# Substitutions in a minibinder against an SIS domain-containing protein

The target is an SIS domain-containing protein from a Gammaproteobacteria bacterium.

Target sequence: MDLEYRATELFAAHVEAVTAAAALAPRLAQAAHRLTDTFLQGGKVLCAGGREGLGLARQFARQMLHCHERERLGLPALVLDPCVPAAGGDPAQHMIQQLAALGRAGDLLLLVEPSAEELARLRPLPAAARQREIPVLLLCDAAAETDPPGERDLLLPVPGDSPARVLEVQQLALHVLCDLIDTQLLGSH

Starting binder: SRWEELVRERLSETILSEEEVEEAMAIEGSLEEAKDYAERNGKNEETALNYAVQYMFMPYFQSRR

Predicted structure:
Amino acid sequence: MDLEYRATELFAAHVEAVTAAAALAPRLAQAAHRLTDTFLQGGKVLCAGGREGLGLARQFARQMLHCHERERLGLPALVLDPCVPAAGGDPAQHMIQQLAALGRAGDLLLLVEPSAEELARLRPLPAAARQREIPVLLLCDAAAETDPPGERDLLLPVPGDSPARVLEVQQLALHVLCDLIDTQLLGSH
Amino acid sequence: SRWEELVRERLSETILSEEEVEEAMAIEGSLEEAKDYAERNGKNEETALNYAVQYMFMPYFQSRR
């Protein structure tokens, strides 16, 4: 067993995924425009993730509220809580209830989840957003099967040879979105 | 003024057009309100400029509706 070699392999897999993800730049620019438009029209971003993506969703919401790298006034973001104590509770249904109560026309749902299997379980959530005319920005595994996007939706299919590599690249993508939003709102530098 | 020039320059680097920048700068009292807000937050000049630009930009854009 060669743990040093195995560690090197994991870093190499990360580098490969990040390098491939550079092709997302046009979509990242489009997503940043959509997010900025949401804020400019007085809307808020509803941030969600499943078992693997919730941490990223929470971090993105925090970075909208408290900035990322350029200090500014907070931008409105909320996290949809998948944690429900109700009998027979389904995380997706709990988040749908919050979306129904808190979501308004002009808002945007940002859903981030690196596991294709977990994303499939969450499918009712973006469907509910579309029914309420809330556009969906979905960060998913490039290999995941997803429903066709609505007219105002945007997919960010992220490459990676495992959910862990996809998660790492999704974090980078979210940081890029923060930077691009700040550029649009605060100017270069 | 120097403050006005700095704010105008930064607004010109946002998604606003030149015309929209001038419209934002022309809103009565907005420039002074932005300056007061930035000073109350006790930050360095760069951060104060960020606050002022955002303070003027967001309300301007929403008020056009």

All structures and binding outcomes here are computed predictions, with no measured affinities behind them.

## The interface edges

The first variant has arginine in place of binder Lys43, glutamine in place of Glu46 and lysine in place of Arg65. On the target, Lys43 forms a salt bridge with Glu71, Glu46 grazes His189, and Arg65 hydrogen-bonds to the Leu40 and Gln41 backbone. Predicted affinity is lower, so the starting design remains the template. The complex cannot be modelled reliably, leaving the cause open.

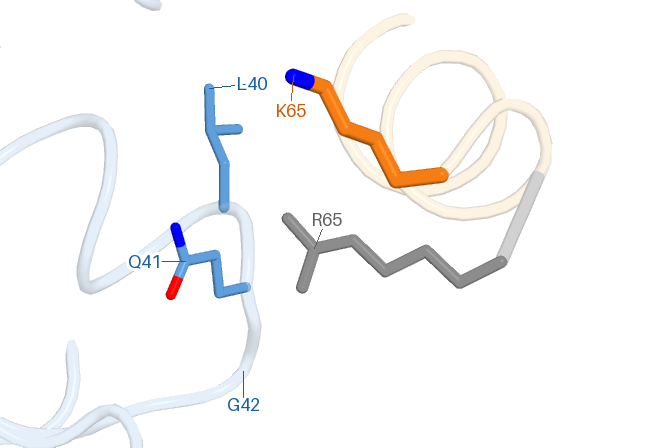
Lysine in place of Arg65 near target Leu40, Gln41 and Gly42, with the old side chain gray, the new one orange and target residues blue. The close-ups each come from a single predicted structure, whose polar contacts are dashed; the text counts only contacts that most of the models share.

Next come arginine in place of binder Glu13, leucine in place of Ile15 and valine in place of Ala24. Glu13 rests on target Gly187, Ile15 packs and pairs backbones with target Gln184, and Ala24 has no steady contact. The set is predicted to be beneficial and becomes the template. Leu15 keeps the old contacts, while Arg13 adds hydrogen bonds to the backbone of target Ser188. These may help, although no substitution is tested separately.

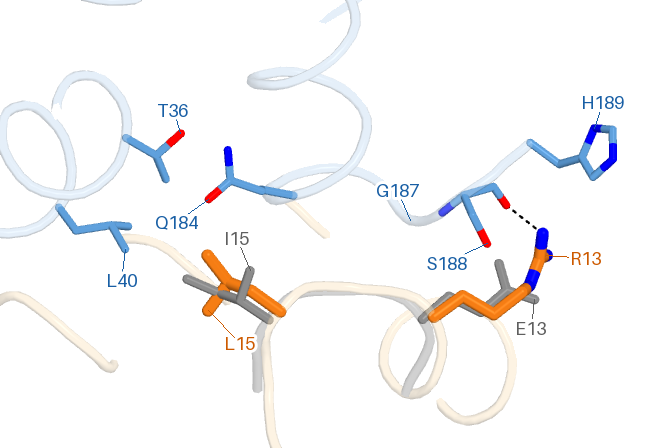
Arginine in place of Glu13 and leucine in place of Ile15, with target Leu40, Gln184, Gly187 and Ser188.

Glutamine is then tried in place of both binder Arg13, with its bonds to target Ser188, and Tyr51, which hydrogen-bonds to target Glu71 and packs along Glu71, Arg72 and Leu73. The pair is predicted to be deleterious. No dependable pose emerges, perhaps because two separate patches lose support together.

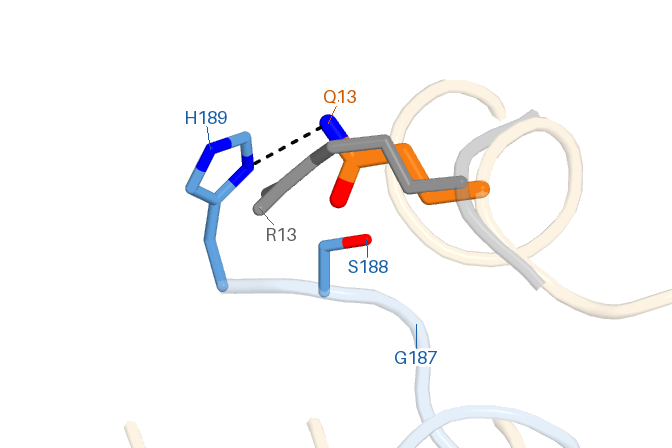
Glutamine in place of Arg13, beside target Gly187, Ser188 and His189.

## Helix 4 and the target's leucines

This variant puts serine in place of binder Thr14, arginine in place of Asn50 and glutamate in place of Phe57. Thr14 and Asn50 touch target Leu186, Asn50 also hydrogen-bonds to the target's Glu71 backbone, and Phe57 covers target Leu40 and Leu185. Predicted affinity is much lower, and the binder's placement is uncertain. A carboxylate against leucines is plausibly costly, but either other substitution could contribute.

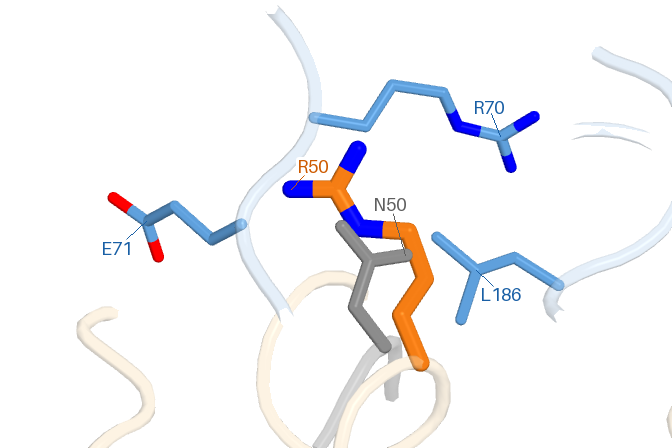
Arginine in place of Asn50, near target Arg70, Glu71 and Leu186.

Valine goes in place of binder Thr47, which packs against target Glu71, and isoleucine in place of Phe57, over target Leu40 and Leu185. Predicted affinity is much higher, and both are carried forward. Val47 still meets Glu71, and Ile57 keeps only Leu185. Binder Val53 now reaches target Leu186 and binder Lys43 packs on Glu71, while binder Tyr51 leaves it. The helix may seat better with these nonpolar side chains, though their shares are unknown.

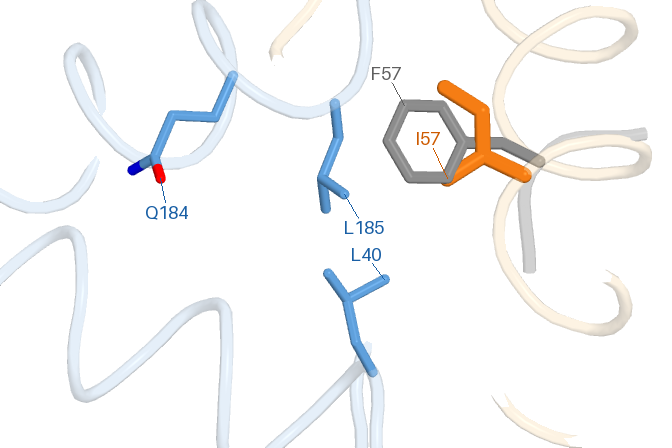
Isoleucine in place of Phe57, with target Leu40, Gln184 and Leu185.

Arginine in place of binder Asn50 now appears alone, at the residue linking the target's Glu71 backbone and Leu186. It is predicted to be strongly deleterious. Arg50 still touches Leu186, but loses the hydrogen bond and presses against the positive target Arg70, while binder Val53 comes off Leu186. Repulsion and the missing bond probably both matter, and may also explain part of the earlier loss with this arginine.

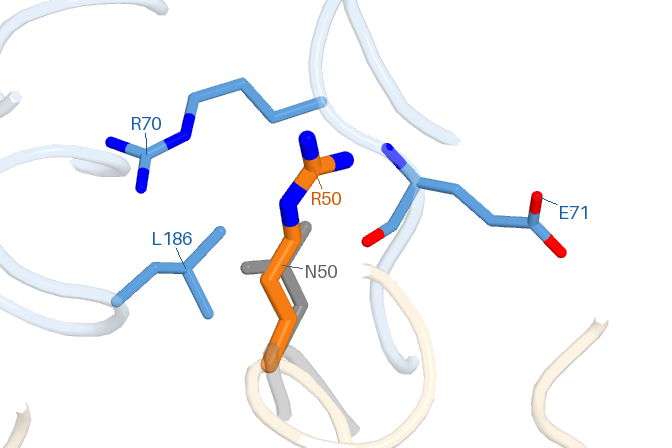
Arginine in place of Asn50, shown with target Arg70, Glu71 and Leu186.

Serine in place of the same Asn50 is paired with leucine in place of binder Ile57, which sits on target Leu185. Predicted affinity is lower. Leu57 keeps that contact and Ser50 touches target Leu186, but the bond to the target's Glu71 backbone is again absent. Serine may be too short to make it, although the leucine could share the cost.

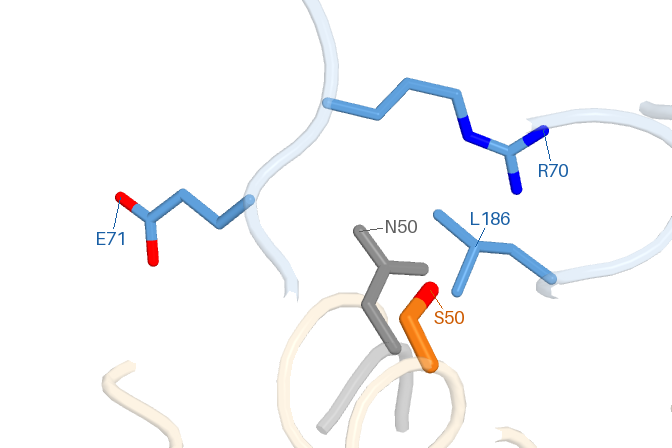
Serine in place of Asn50, near target Arg70, Glu71 and Leu186.

## Helix 1, its loop and the adjoining face of helix 4

Proline is tried in place of binder Arg10, which packs on target Leu186 and hydrogen-bonds to its backbone while lying near the like-charged target Arg70. The substitution is predicted to be deleterious. Pro10 only brushes target Leu186 and Gly187. The lost bond and packing seem to outweigh any relief from repulsion, and proline may also disturb the helix.

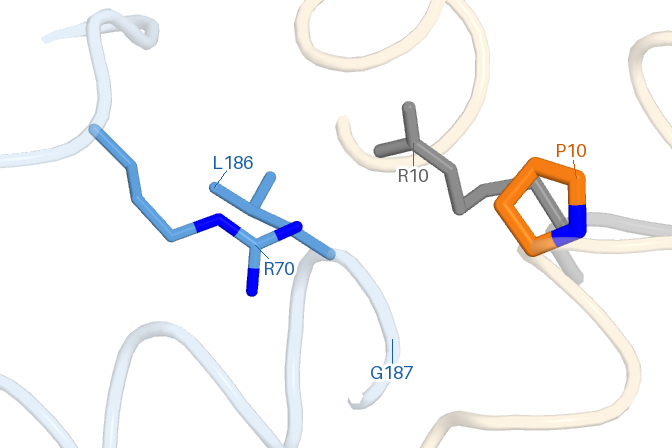
Proline in place of Arg10, with target Arg70, Leu186 and Gly187.

Another variant combines glutamate in place of binder Arg13, arginine in place of Glu46 and methionine in place of Phe61. On the target, these respectively bond to Ser188, graze Arg70 and pack on Leu40. Predicted affinity is lower. Met61 retains Leu40 and Arg46 has no steady partner. Glu13 lacks the Ser188 bonds, and binder Ile57 leaves target Leu185, either of which could account for the decline.

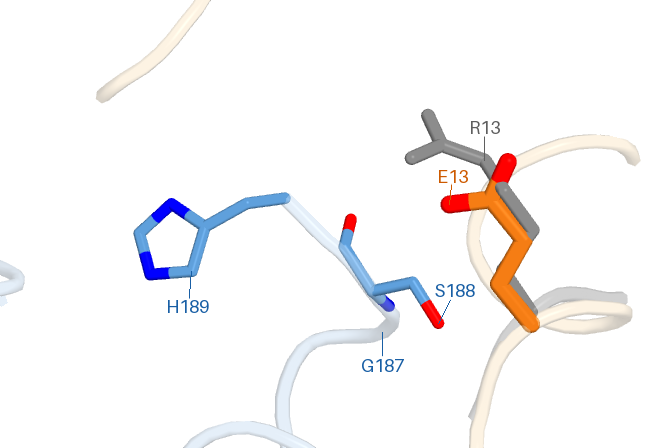
Glutamate in place of Arg13, beside target Gly187, Ser188 and His189.

Arginine goes in place of binder Leu15, which packs and pairs backbones with target Gln184. The change is predicted to be neutral and is not adopted. Arg15 keeps the backbone bond, forms a salt bridge with target Asp37, hydrogen-bonds to target His33 and Gln184, and packs on target Thr36 and Leu40. Meanwhile, binder Val53 and Ile57 lose target Leu186 and Leu185, so gains and losses may cancel.

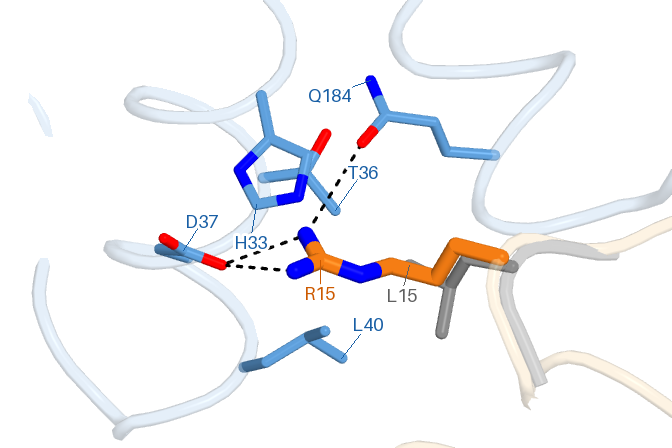
Arginine in place of Leu15, among target His33, Thr36, Asp37, Leu40 and Gln184.

Lysine in place of binder Val53 comes with glutamate in place of Tyr55, residues that lie against target Leu186 and Leu73, respectively. Together they are predicted to be deleterious. Both contacts persist, and Lys53 hydrogen-bonds to the Leu186 backbone close to target Arg70, while binder Arg10 loses its hold there. Lysine appears to displace that arginine, and glutamate is probably a poor partner for leucine.

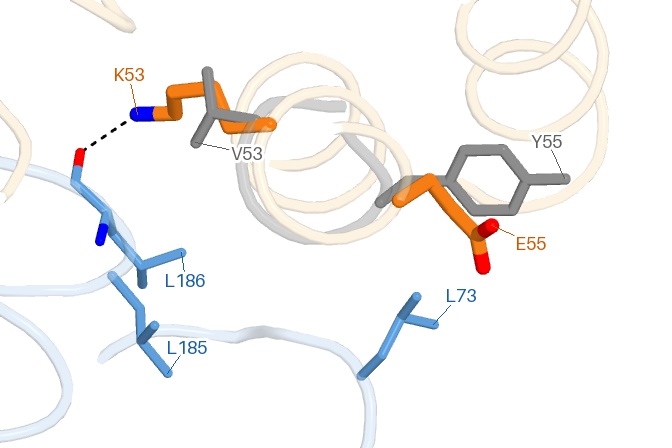
Lysine in place of Val53 and glutamate in place of Tyr55, with target Leu73, Leu185 and Leu186.

Isoleucine is put in place of binder Met58, which packs on target Phe39 and Leu40. Predicted affinity is about the same, and the template keeps methionine. Ile58 only skims target Leu40 and Leu75, while binder Gln62 meets target Gly42. The methionine's packing therefore seems dispensable.

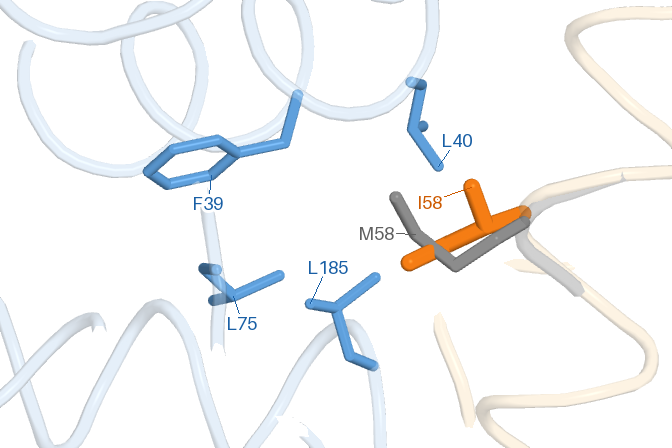
Isoleucine in place of Met58, near target Phe39, Leu40, Leu75 and Leu185.

The next variant has isoleucine in place of binder Arg10 and glutamine in place of Arg13, the residues bonded to the target backbone at Leu186 and Ser188. Predicted affinity is far lower, with no trustworthy pose to inspect. Removing both arginines may leave the binder's first helix poorly anchored.

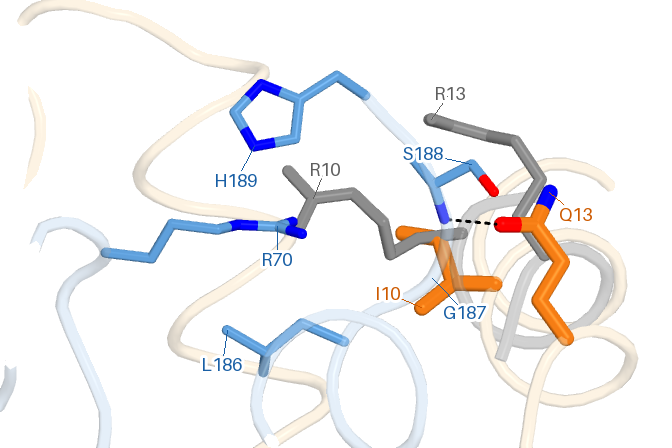
Isoleucine in place of Arg10 and glutamine in place of Arg13, with target Arg70 and Leu186 through His189.

## In and around the contact surface

Glutamate is tried in place of binder Pro59, a helix 4 residue with no steady target contact. The substitution is predicted to be beneficial and enters the template. Glu59 makes no steady contact either, and binder Met58 leaves target Phe39, so contacts do not explain the gain. Proline lacks a backbone NH, and replacing it may allow a more regular helix.

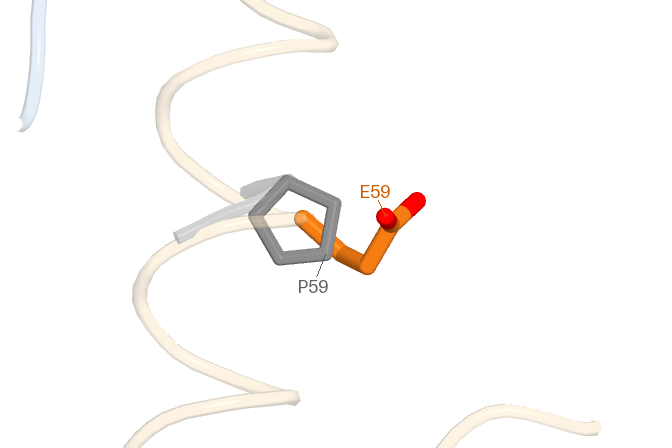
Glutamate in place of Pro59, with no target residue near enough to draw.

Methionine goes in place of binder Arg10, the hydrogen-bond donor to the backbone of target Leu186. Predicted affinity is lower. Met10 hardly touches target Leu186 and Gly187, and binder Arg13 loses a bond to target Ser188. Methionine suits helices, which suggests that the losses at this position reflect the missing arginine contacts.

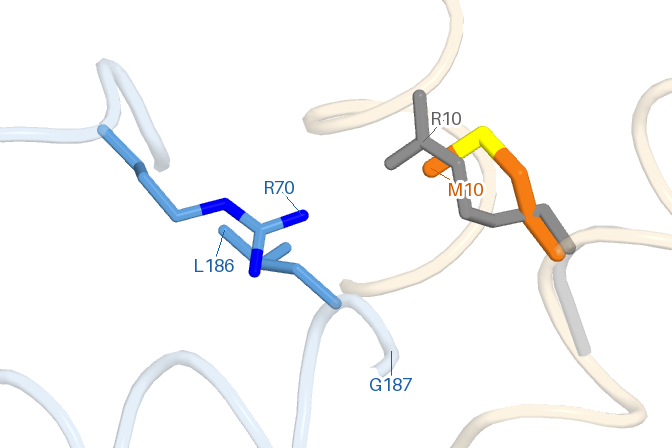
Methionine in place of Arg10, near target Arg70, Leu186 and Gly187.

Threonine is put in place of binder Leu15, which now packs on target Leu40 as well as Gln184 and pairs backbones with the latter. It is predicted to be deleterious. Thr15 retains only the Gln184 packing, and binder Thr14 leaves target Leu186. Leucine and arginine both reach Leu40 and preserve the backbone bond, so threonine may be too short to hold this loop in position.

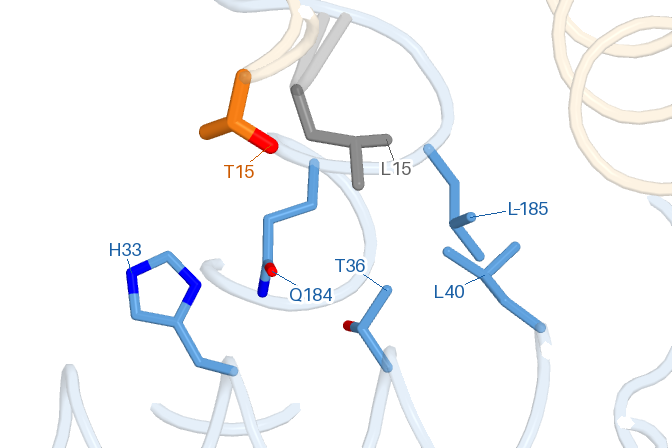
Threonine in place of Leu15, with target His33, Thr36, Leu40, Gln184 and Leu185.

## What the target wants

The best design carries Arg13, Leu15, Val24, Val47, Ile57 and Glu59. Its interface is modelled with confidence, and its predicted affinity is much higher than that of the starting binder.

Final binder: SRWEELVRERLSRTLLSEEEVEEVMAIEGSLEEAKDYAERNGKNEEVALNYAVQYMIMEYFQSRR

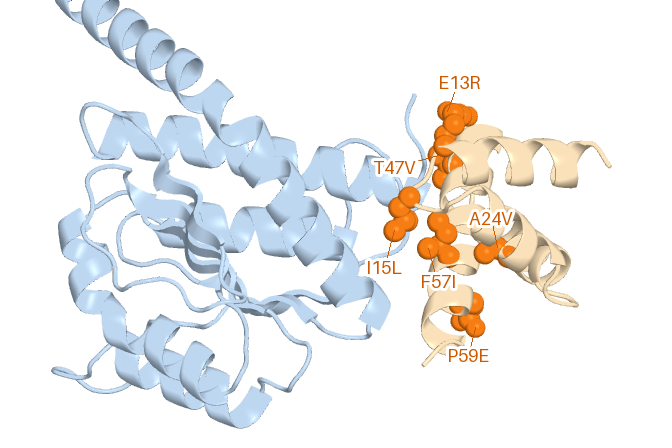
The final complex, with the target pale blue, the binder pale orange and side chains that differ from the start as orange spheres.

The predictions favor hydrogen bonds to the target's backbone: from binder Arg10 to Leu186, Arg13 to Ser188, Leu15 to Gln184 and Asn50 to Glu71. Arginine at 10 and asparagine at 50 are supported by single substitutions, and arginine at 13 only by combinations. Binder position 15 accepts leucine or the longer arginine.

They also favor nonpolar side chains along helix 4, with binder Val53, Ile57 and Phe61 on target Leu186, Leu185 and Leu40. Binder Val47 and Lys43 meet target Glu71, while binder Tyr51 and Gln54 cover target Arg72 and Leu73. Isoleucine is tolerated at binder position 58, and glutamate is preferred to proline at 59.

On the binder, the predictions argue against nonpolar replacements for Arg10, threonine at 15 and, most strongly, arginine at 50 beside target Arg70. Charges at 53, 55 and 57, which face target leucines, also look unfavorable, though each is tested only alongside other substitutions.